Antibody variants against a bacterial transposase

The target is a bacterial transposase, or possibly one domain of it: MLEPFIEQKSRQLIYYLSRFLRGRLPYRELHLFVWDTLEEWSHFRVRSWRPETLREQVFWHLLYQIEYWSEPELKQNLKVRRELRYCLRFLHGYGQIPSYCVGVRP

The starting antibody Fv, with VH and VL each numbered sequentially: VH: QVQLVQSGAEVKKPGASVKVSCKASGYDFEYYLIHWVRQAPGQGLEWMGWIYPLTGSTNYAQKVQGRVTMTADTSTSTAYMDLRSLRSDDTAVYYCARAKLLQFKLVWGQGTTVTVSS VL: DIVMTQTPLSLSVTPGQPASISCKSSQSLDEPQSEATFYWYLQKPGQPPQLLIYEASNRASGVPDRFSGSGSGTDFTLKISRVEAEDVGIYYCMQALDLLVTFGQGTKVEIK

All structures and outcomes here come from computation, and none has been measured in an experiment.

1. If threonine in place of VH Leu102, in CDR-H3, were the only difference from the starting design, would binding remain the same? Prediction: No, it is expected to decrease sharply. The leucine nestles among target Leu38, Leu63, Tyr64 and Pro106, while its backbone hydrogen-bonds to target Glu67. With threonine, the antibody cannot be placed reliably on the target. A shorter, partly polar side chain probably fills this hydrophobic pocket poorly. The starting design remains the incumbent, the best design so far.

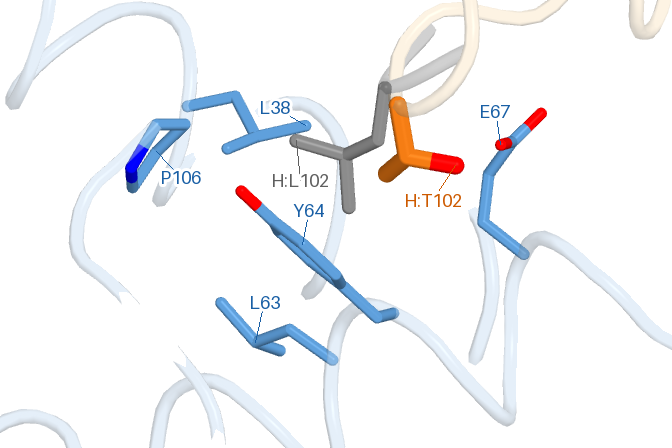
Threonine in place of VH Leu102, overlaid on the earlier pose near target Leu38, Leu63, Tyr64, Glu67 and Pro106, with the old side chain gray, the new one orange and target residues blue. Here and below, any dashes link polar atoms that lie close in one sampled model; the description keeps to bonds found in a majority of the models.

2. What is the call on asparagine in place of VL Asp98, in CDR-L3: keep, cut or indifferent? Prediction: Keep; modelled binding improves. The aspartate rests against target Ser42 and forms a salt bridge with target Arg47. Asparagine gives up the bridge but stays against the serine, which neighboring VL Leu99 now reaches too. One possible reading is that drawing a charge away from water costs more here than the salt bridge repays. This mutant becomes the incumbent.

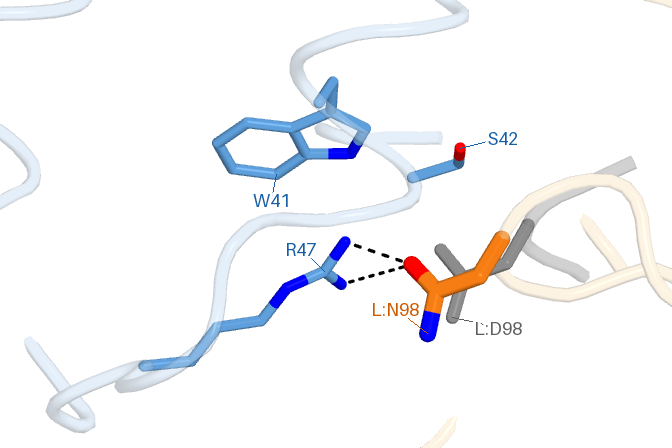
Asparagine in place of VL Asp98, with target Trp41, Ser42 and Arg47.

3. Will the target be bound less tightly with threonine in place of VL Ser34, in CDR-L1? Prediction: No, about equally tightly in the model. The serine hydrogen-bonds to the backbone of target Arg105, whereas threonine only grazes target Val104 and Arg105. That bond seems to contribute little, perhaps because water can substitute for it. The incumbent keeps its serine.

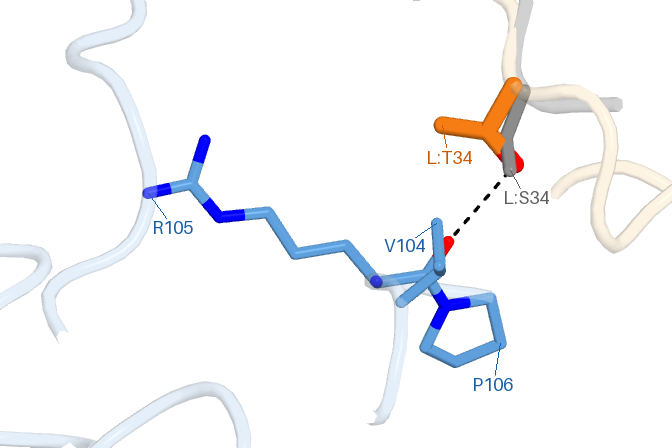
Threonine in place of VL Ser34, beside target Val104, Arg105 and Pro106.

4. If the incumbent had histidine in place of VH Tyr31, in CDR-H1, would binding stay the same? Prediction: No, computed binding falls steeply. The tyrosine lies against target Tyr27, Arg28 and His31, all in a helix. Histidine keeps the two ring partners but loses the arginine, and a new contact between VL Gln33 and target Arg105 does not compensate. The smaller, more polar ring probably covers this surface less well. The mutation is dropped.

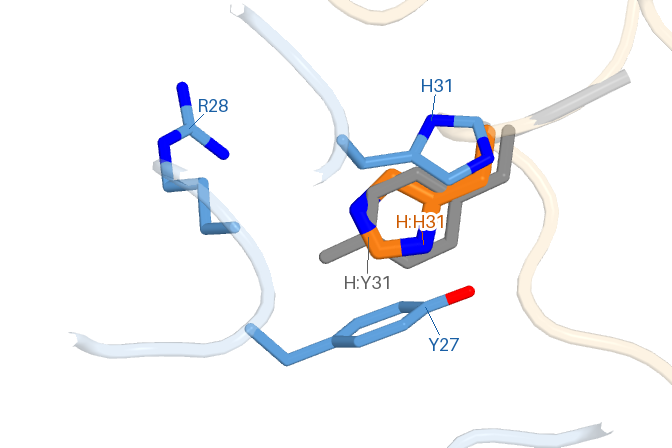
Histidine in place of VH Tyr31, with target Tyr27, Arg28 and His31.

5. Keep, cut or indifferent: glutamine in place of the same VH Tyr31? Prediction: Cut; modelled binding becomes much worse. Like histidine, glutamine touches target Tyr27 and His31 but misses target Arg28. Elsewhere, VL Leu99 loses contact with target Ser42. A flexible amide can form hydrogen bonds, but it apparently cannot stand in for the broad face of tyrosine. The incumbent stands.

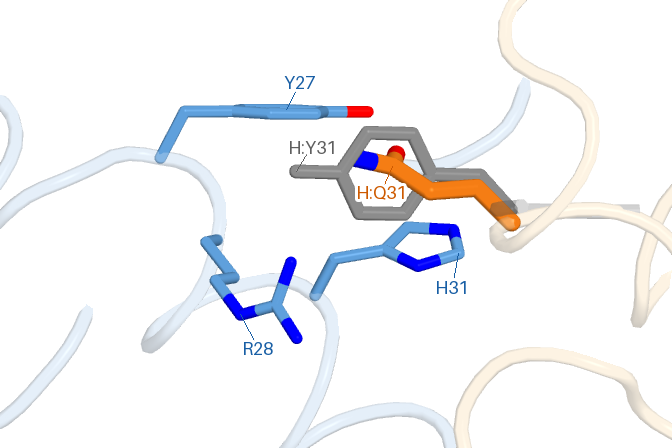
Glutamine in place of VH Tyr31, with target Tyr27, Arg28 and His31.

6. Will serine in place of VL Asn98, in CDR-L3, loosen the hold on the target? Prediction: No, the expected hold is about the same. Both side chains sit against target Ser42. Since serine matches asparagine, and asparagine outperforms aspartate, the useful property seems to be a small, uncharged polar side chain rather than the amide itself. Asparagine is carried forward.

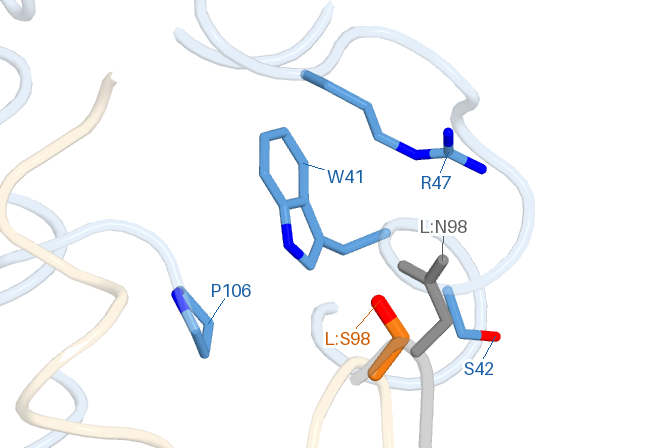
Serine in place of VL Asn98, near target Trp41, Ser42, Arg47 and Pro106.

7. Were serine in place of VH Tyr52, in CDR-H2, the only change, would binding hold steady? Prediction: No, a large decrease is expected. The tyrosine does two jobs, hydrogen-bonding to target His31 and leaning on target Trp35. Serine still meets the tryptophan but loses the bond, presumably because its hydroxyl cannot reach as far. Other contacts shift as well: VH Leu54 picks up target His31, for example, while VL Asn98 leaves target Ser42. The tyrosine stays.

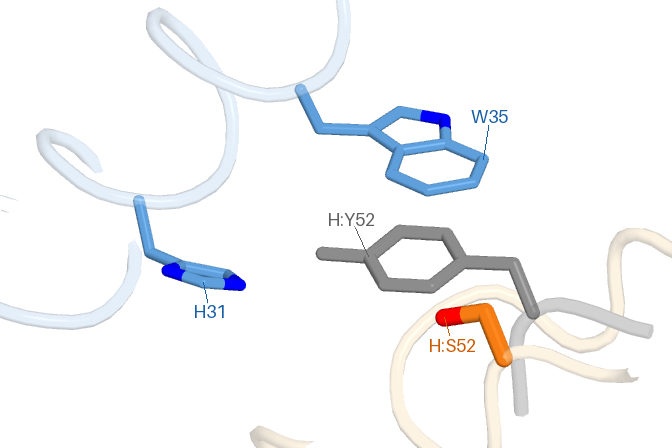
Serine in place of VH Tyr52, with target His31 and Trp35.

8. What is the verdict on glutamate in place of VL Thr37, in CDR-L1: keep, cut or indifferent? Prediction: Cut; computed binding worsens greatly. The threonine sits against target Pro106, part of the pocket around VH Leu102. The mutant yields no trustworthy arrangement of the complex, so its contacts are unknown. A longer, charged side chain may be hard to accommodate beside that nonpolar ring. The incumbent is unchanged.

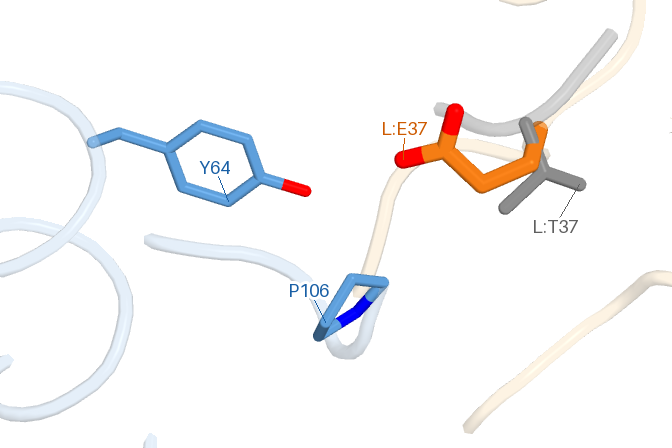
Glutamate in place of VL Thr37, overlaid on the earlier pose near target Tyr64 and Pro106.

9. Will the target be bound less tightly with asparagine in place of VL Leu99, in CDR-L3? Prediction: Yes, less tightly in the model. The leucine touches target Trp35 and Ser42, while asparagine makes no lasting contact with the target. The two side chains are broadly similar in size, which suggests that hydrophobic character is what counts beside the tryptophan. Leucine is retained.

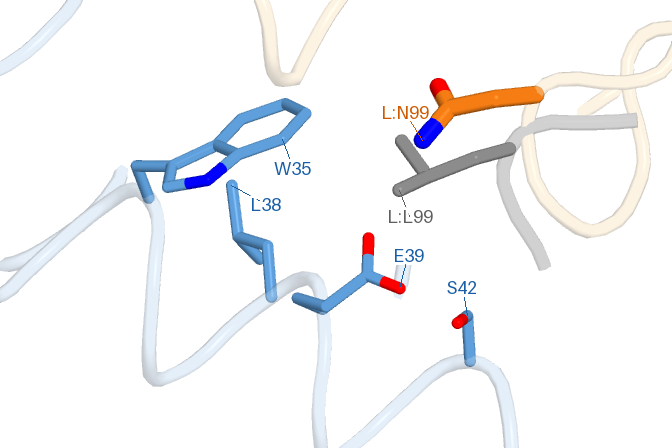
Asparagine in place of VL Leu99, with target Trp35, Leu38, Glu39 and Ser42.

10. If asparagine in place of VH Tyr31, in CDR-H1, were the sole difference from the incumbent, would binding remain the same? Prediction: No, it is expected to drop a long way. Tyrosine spans target Tyr27, Arg28 and His31, but the position of this mutant on the target is too uncertain to assign contacts. Histidine, glutamine and asparagine all fare badly here, consistent with a need for a large aromatic surface. The mutant is set aside.

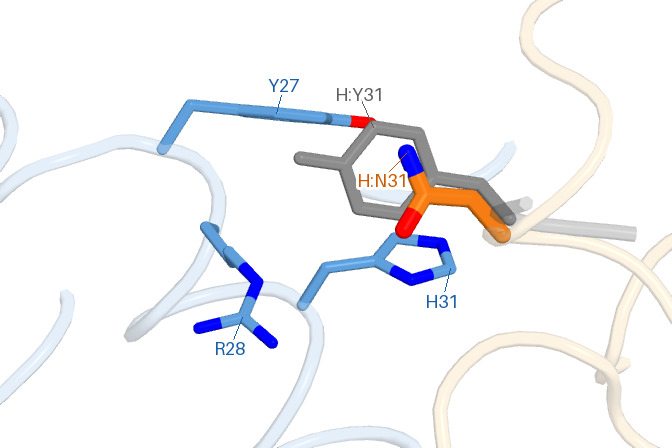
Asparagine in place of VH Tyr31, with target Tyr27, Arg28 and His31.

11. Keep, cut or indifferent: tyrosine in place of VH Phe104, in CDR-H3? Prediction: Keep; computed binding improves. Neither ring is in steady contact with the target, so the contacts do not explain the gain. The added hydroxyl might influence how the loop sits, though that is conjecture. This mutant, which also carries VL Asn98, becomes the incumbent.

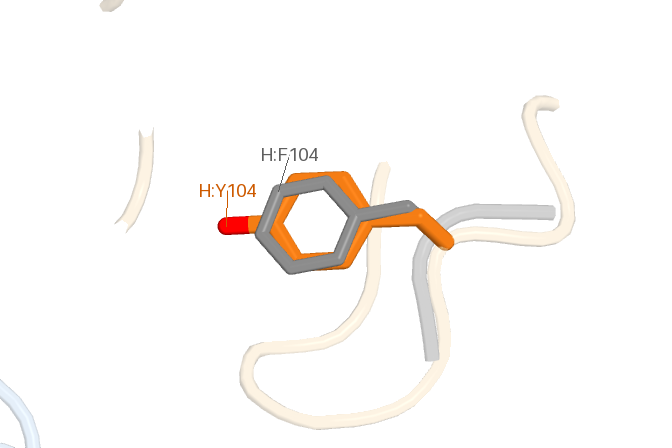
Tyrosine in place of VH Phe104, with no target residue near enough to be drawn.

12. Will proline in place of VL Glu31, in CDR-L1, weaken the grip on the target? Prediction: No, the modelled grip is about as tight. The glutamate only brushes target Trp49, and proline settles more fully against it. Proline often pairs well with aromatic rings, but closer contact brings no clear net benefit at this position. The incumbent keeps its glutamate.

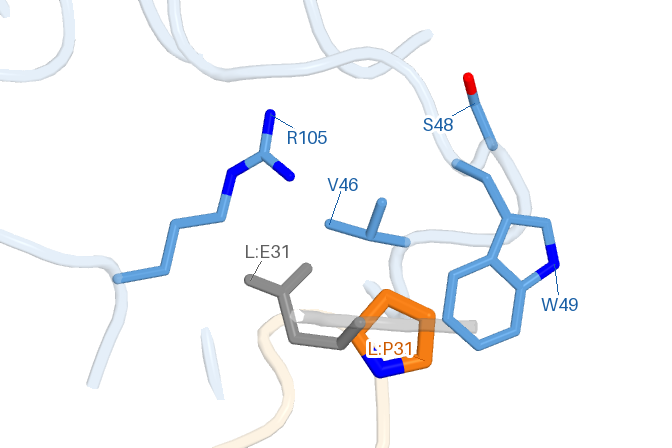
Proline in place of VL Glu31, near target Val46, Ser48, Trp49 and Arg105.

13. With isoleucine in place of VL Ala36, in CDR-L1, and nothing else altered, would binding stay level? Prediction: No, it is expected to decrease. The alanine lightly touches target Tyr64 and Val104, yet the larger isoleucine finds no stable partner. Hydrogen bonds are lost between VH Tyr31 and target His31, and between VH Lys100 and the backbone of target Glu67 and Tyr68. New contacts, including VL Glu35 against target Val104, do not make up the difference. The branched side chain may nudge the whole interface out of alignment. Alanine stays.

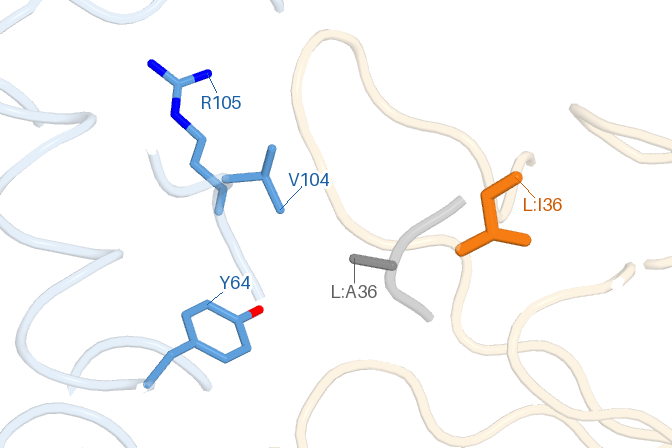
Isoleucine in place of VL Ala36, with target Tyr64, Val104 and Arg105.

14. What is the call on aspartate in place of VH Leu101, in CDR-H3: keep, cut or indifferent? Prediction: Cut; modelled binding is far worse. The leucine fits among target His31, Trp35, Leu38 and Glu67, and its backbone hydrogen-bonds to that glutamate. No dependable complex emerges with aspartate. The likely trouble is that it removes hydrophobic surface while putting a negative charge close to another. The incumbent stands.

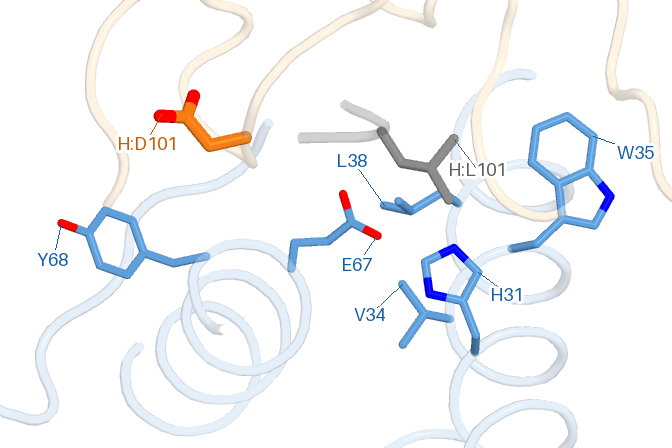
Aspartate in place of VH Leu101, overlaid on the earlier pose among target His31, Trp35, Leu38 and Glu67.

15. Will the target be bound less tightly with proline in place of VL Asp30, in CDR-L1? Prediction: No, it is expected to be bound more tightly. The aspartate skims target Arg47 and Trp49, whereas proline rests against the tryptophan. Further along the loop, VL Pro32 now meets target Val104, and VL Gln33 lies against target Pro106 and hydrogen-bonds to its backbone. Proline restricts the main chain, so it may favor a loop shape that fits the target's tail, an effect not seen with proline at VL position 31. This mutant becomes the incumbent.

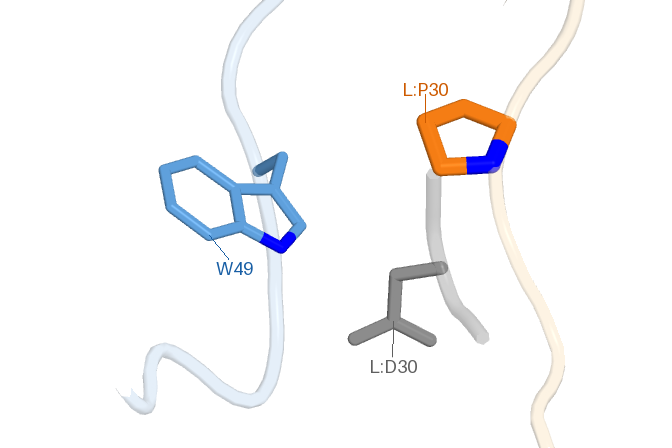
Proline in place of VL Asp30, beside target Trp49, with the old binder overlaid on the new pose.

16. If phenylalanine in place of VH Thr55, in CDR-H2, were the only difference from the incumbent, would binding remain the same? Prediction: No, computed binding falls sharply. The threonine makes only glancing contact with target Leu32 and Trp35, and phenylalanine presses against both. However, VH Leu54 loses target Arg28, VH Leu101 loses target His31, and VH Lys100 loses its hydrogen bond to the backbone of target Tyr68. The bulky ring may act as a wedge, gaining local contact at the expense of the wider fit. Threonine is retained.

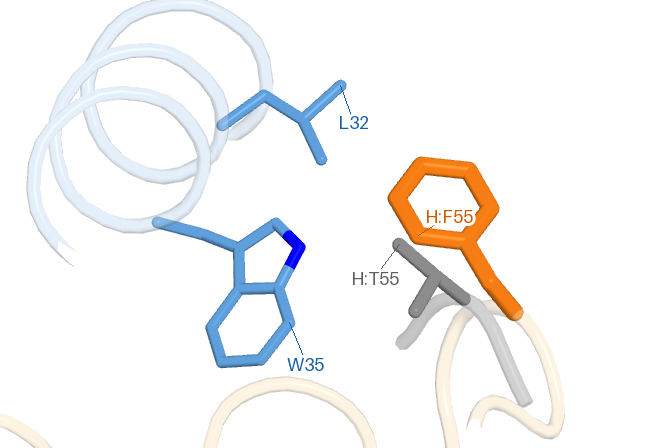
Phenylalanine in place of VH Thr55, with target Leu32 and Trp35.

The best design of the series has asparagine in place of VL Asp98, tyrosine in place of VH Phe104 and proline in place of VL Asp30. It is predicted to bind far better than the starting design, and its interface is modelled with confidence.

Its sequence is: VH: QVQLVQSGAEVKKPGASVKVSCKASGYDFEYYLIHWVRQAPGQGLEWMGWIYPLTGSTNYAQKVQGRVTMTADTSTSTAYMDLRSLRSDDTAVYYCARAKLLQYKLVWGQGTTVTVSS VL: DIVMTQTPLSLSVTPGQPASISCKSSQSLPEPQSEATFYWYLQKPGQPPQLLIYEASNRASGVPDRFSGSGSGTDFTLKISRVEAEDVGIYYCMQALNLLVTFGQGTKVEIK

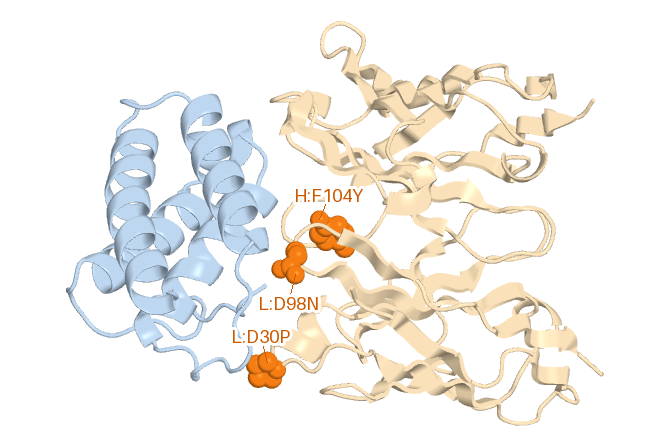
The whole final complex, with the target pale blue, the binder pale orange and the side chains that differ from the start as orange spheres.

The predictions favor a hydrophobic center set against the target's helices. VH Leu101 and Leu102 supply it, covering the surface around target Trp35, Leu38 and Tyr64, and VL Leu99 adds nonpolar contact with the same tryptophan. Large aromatic side chains are preferred alongside: VH Tyr31 to span target Tyr27, Arg28 and His31, and VH Tyr52 to touch target Trp35 while hydrogen-bonding to target His31.

Around that center, the predictions favor a small, neutral polar residue at VL position 98, proline at VL position 30 against target Trp49, and tyrosine at VH position 104 for reasons the contacts leave open. They are indifferent to proline at VL position 31 and threonine at VL position 34. They argue against smaller or more polar replacements for the central leucines and contacting tyrosines, negative charge at VH position 101 or VL position 37, and extra bulk at VH position 55 or VL position 36, where a larger side chain appears to disturb contacts elsewhere.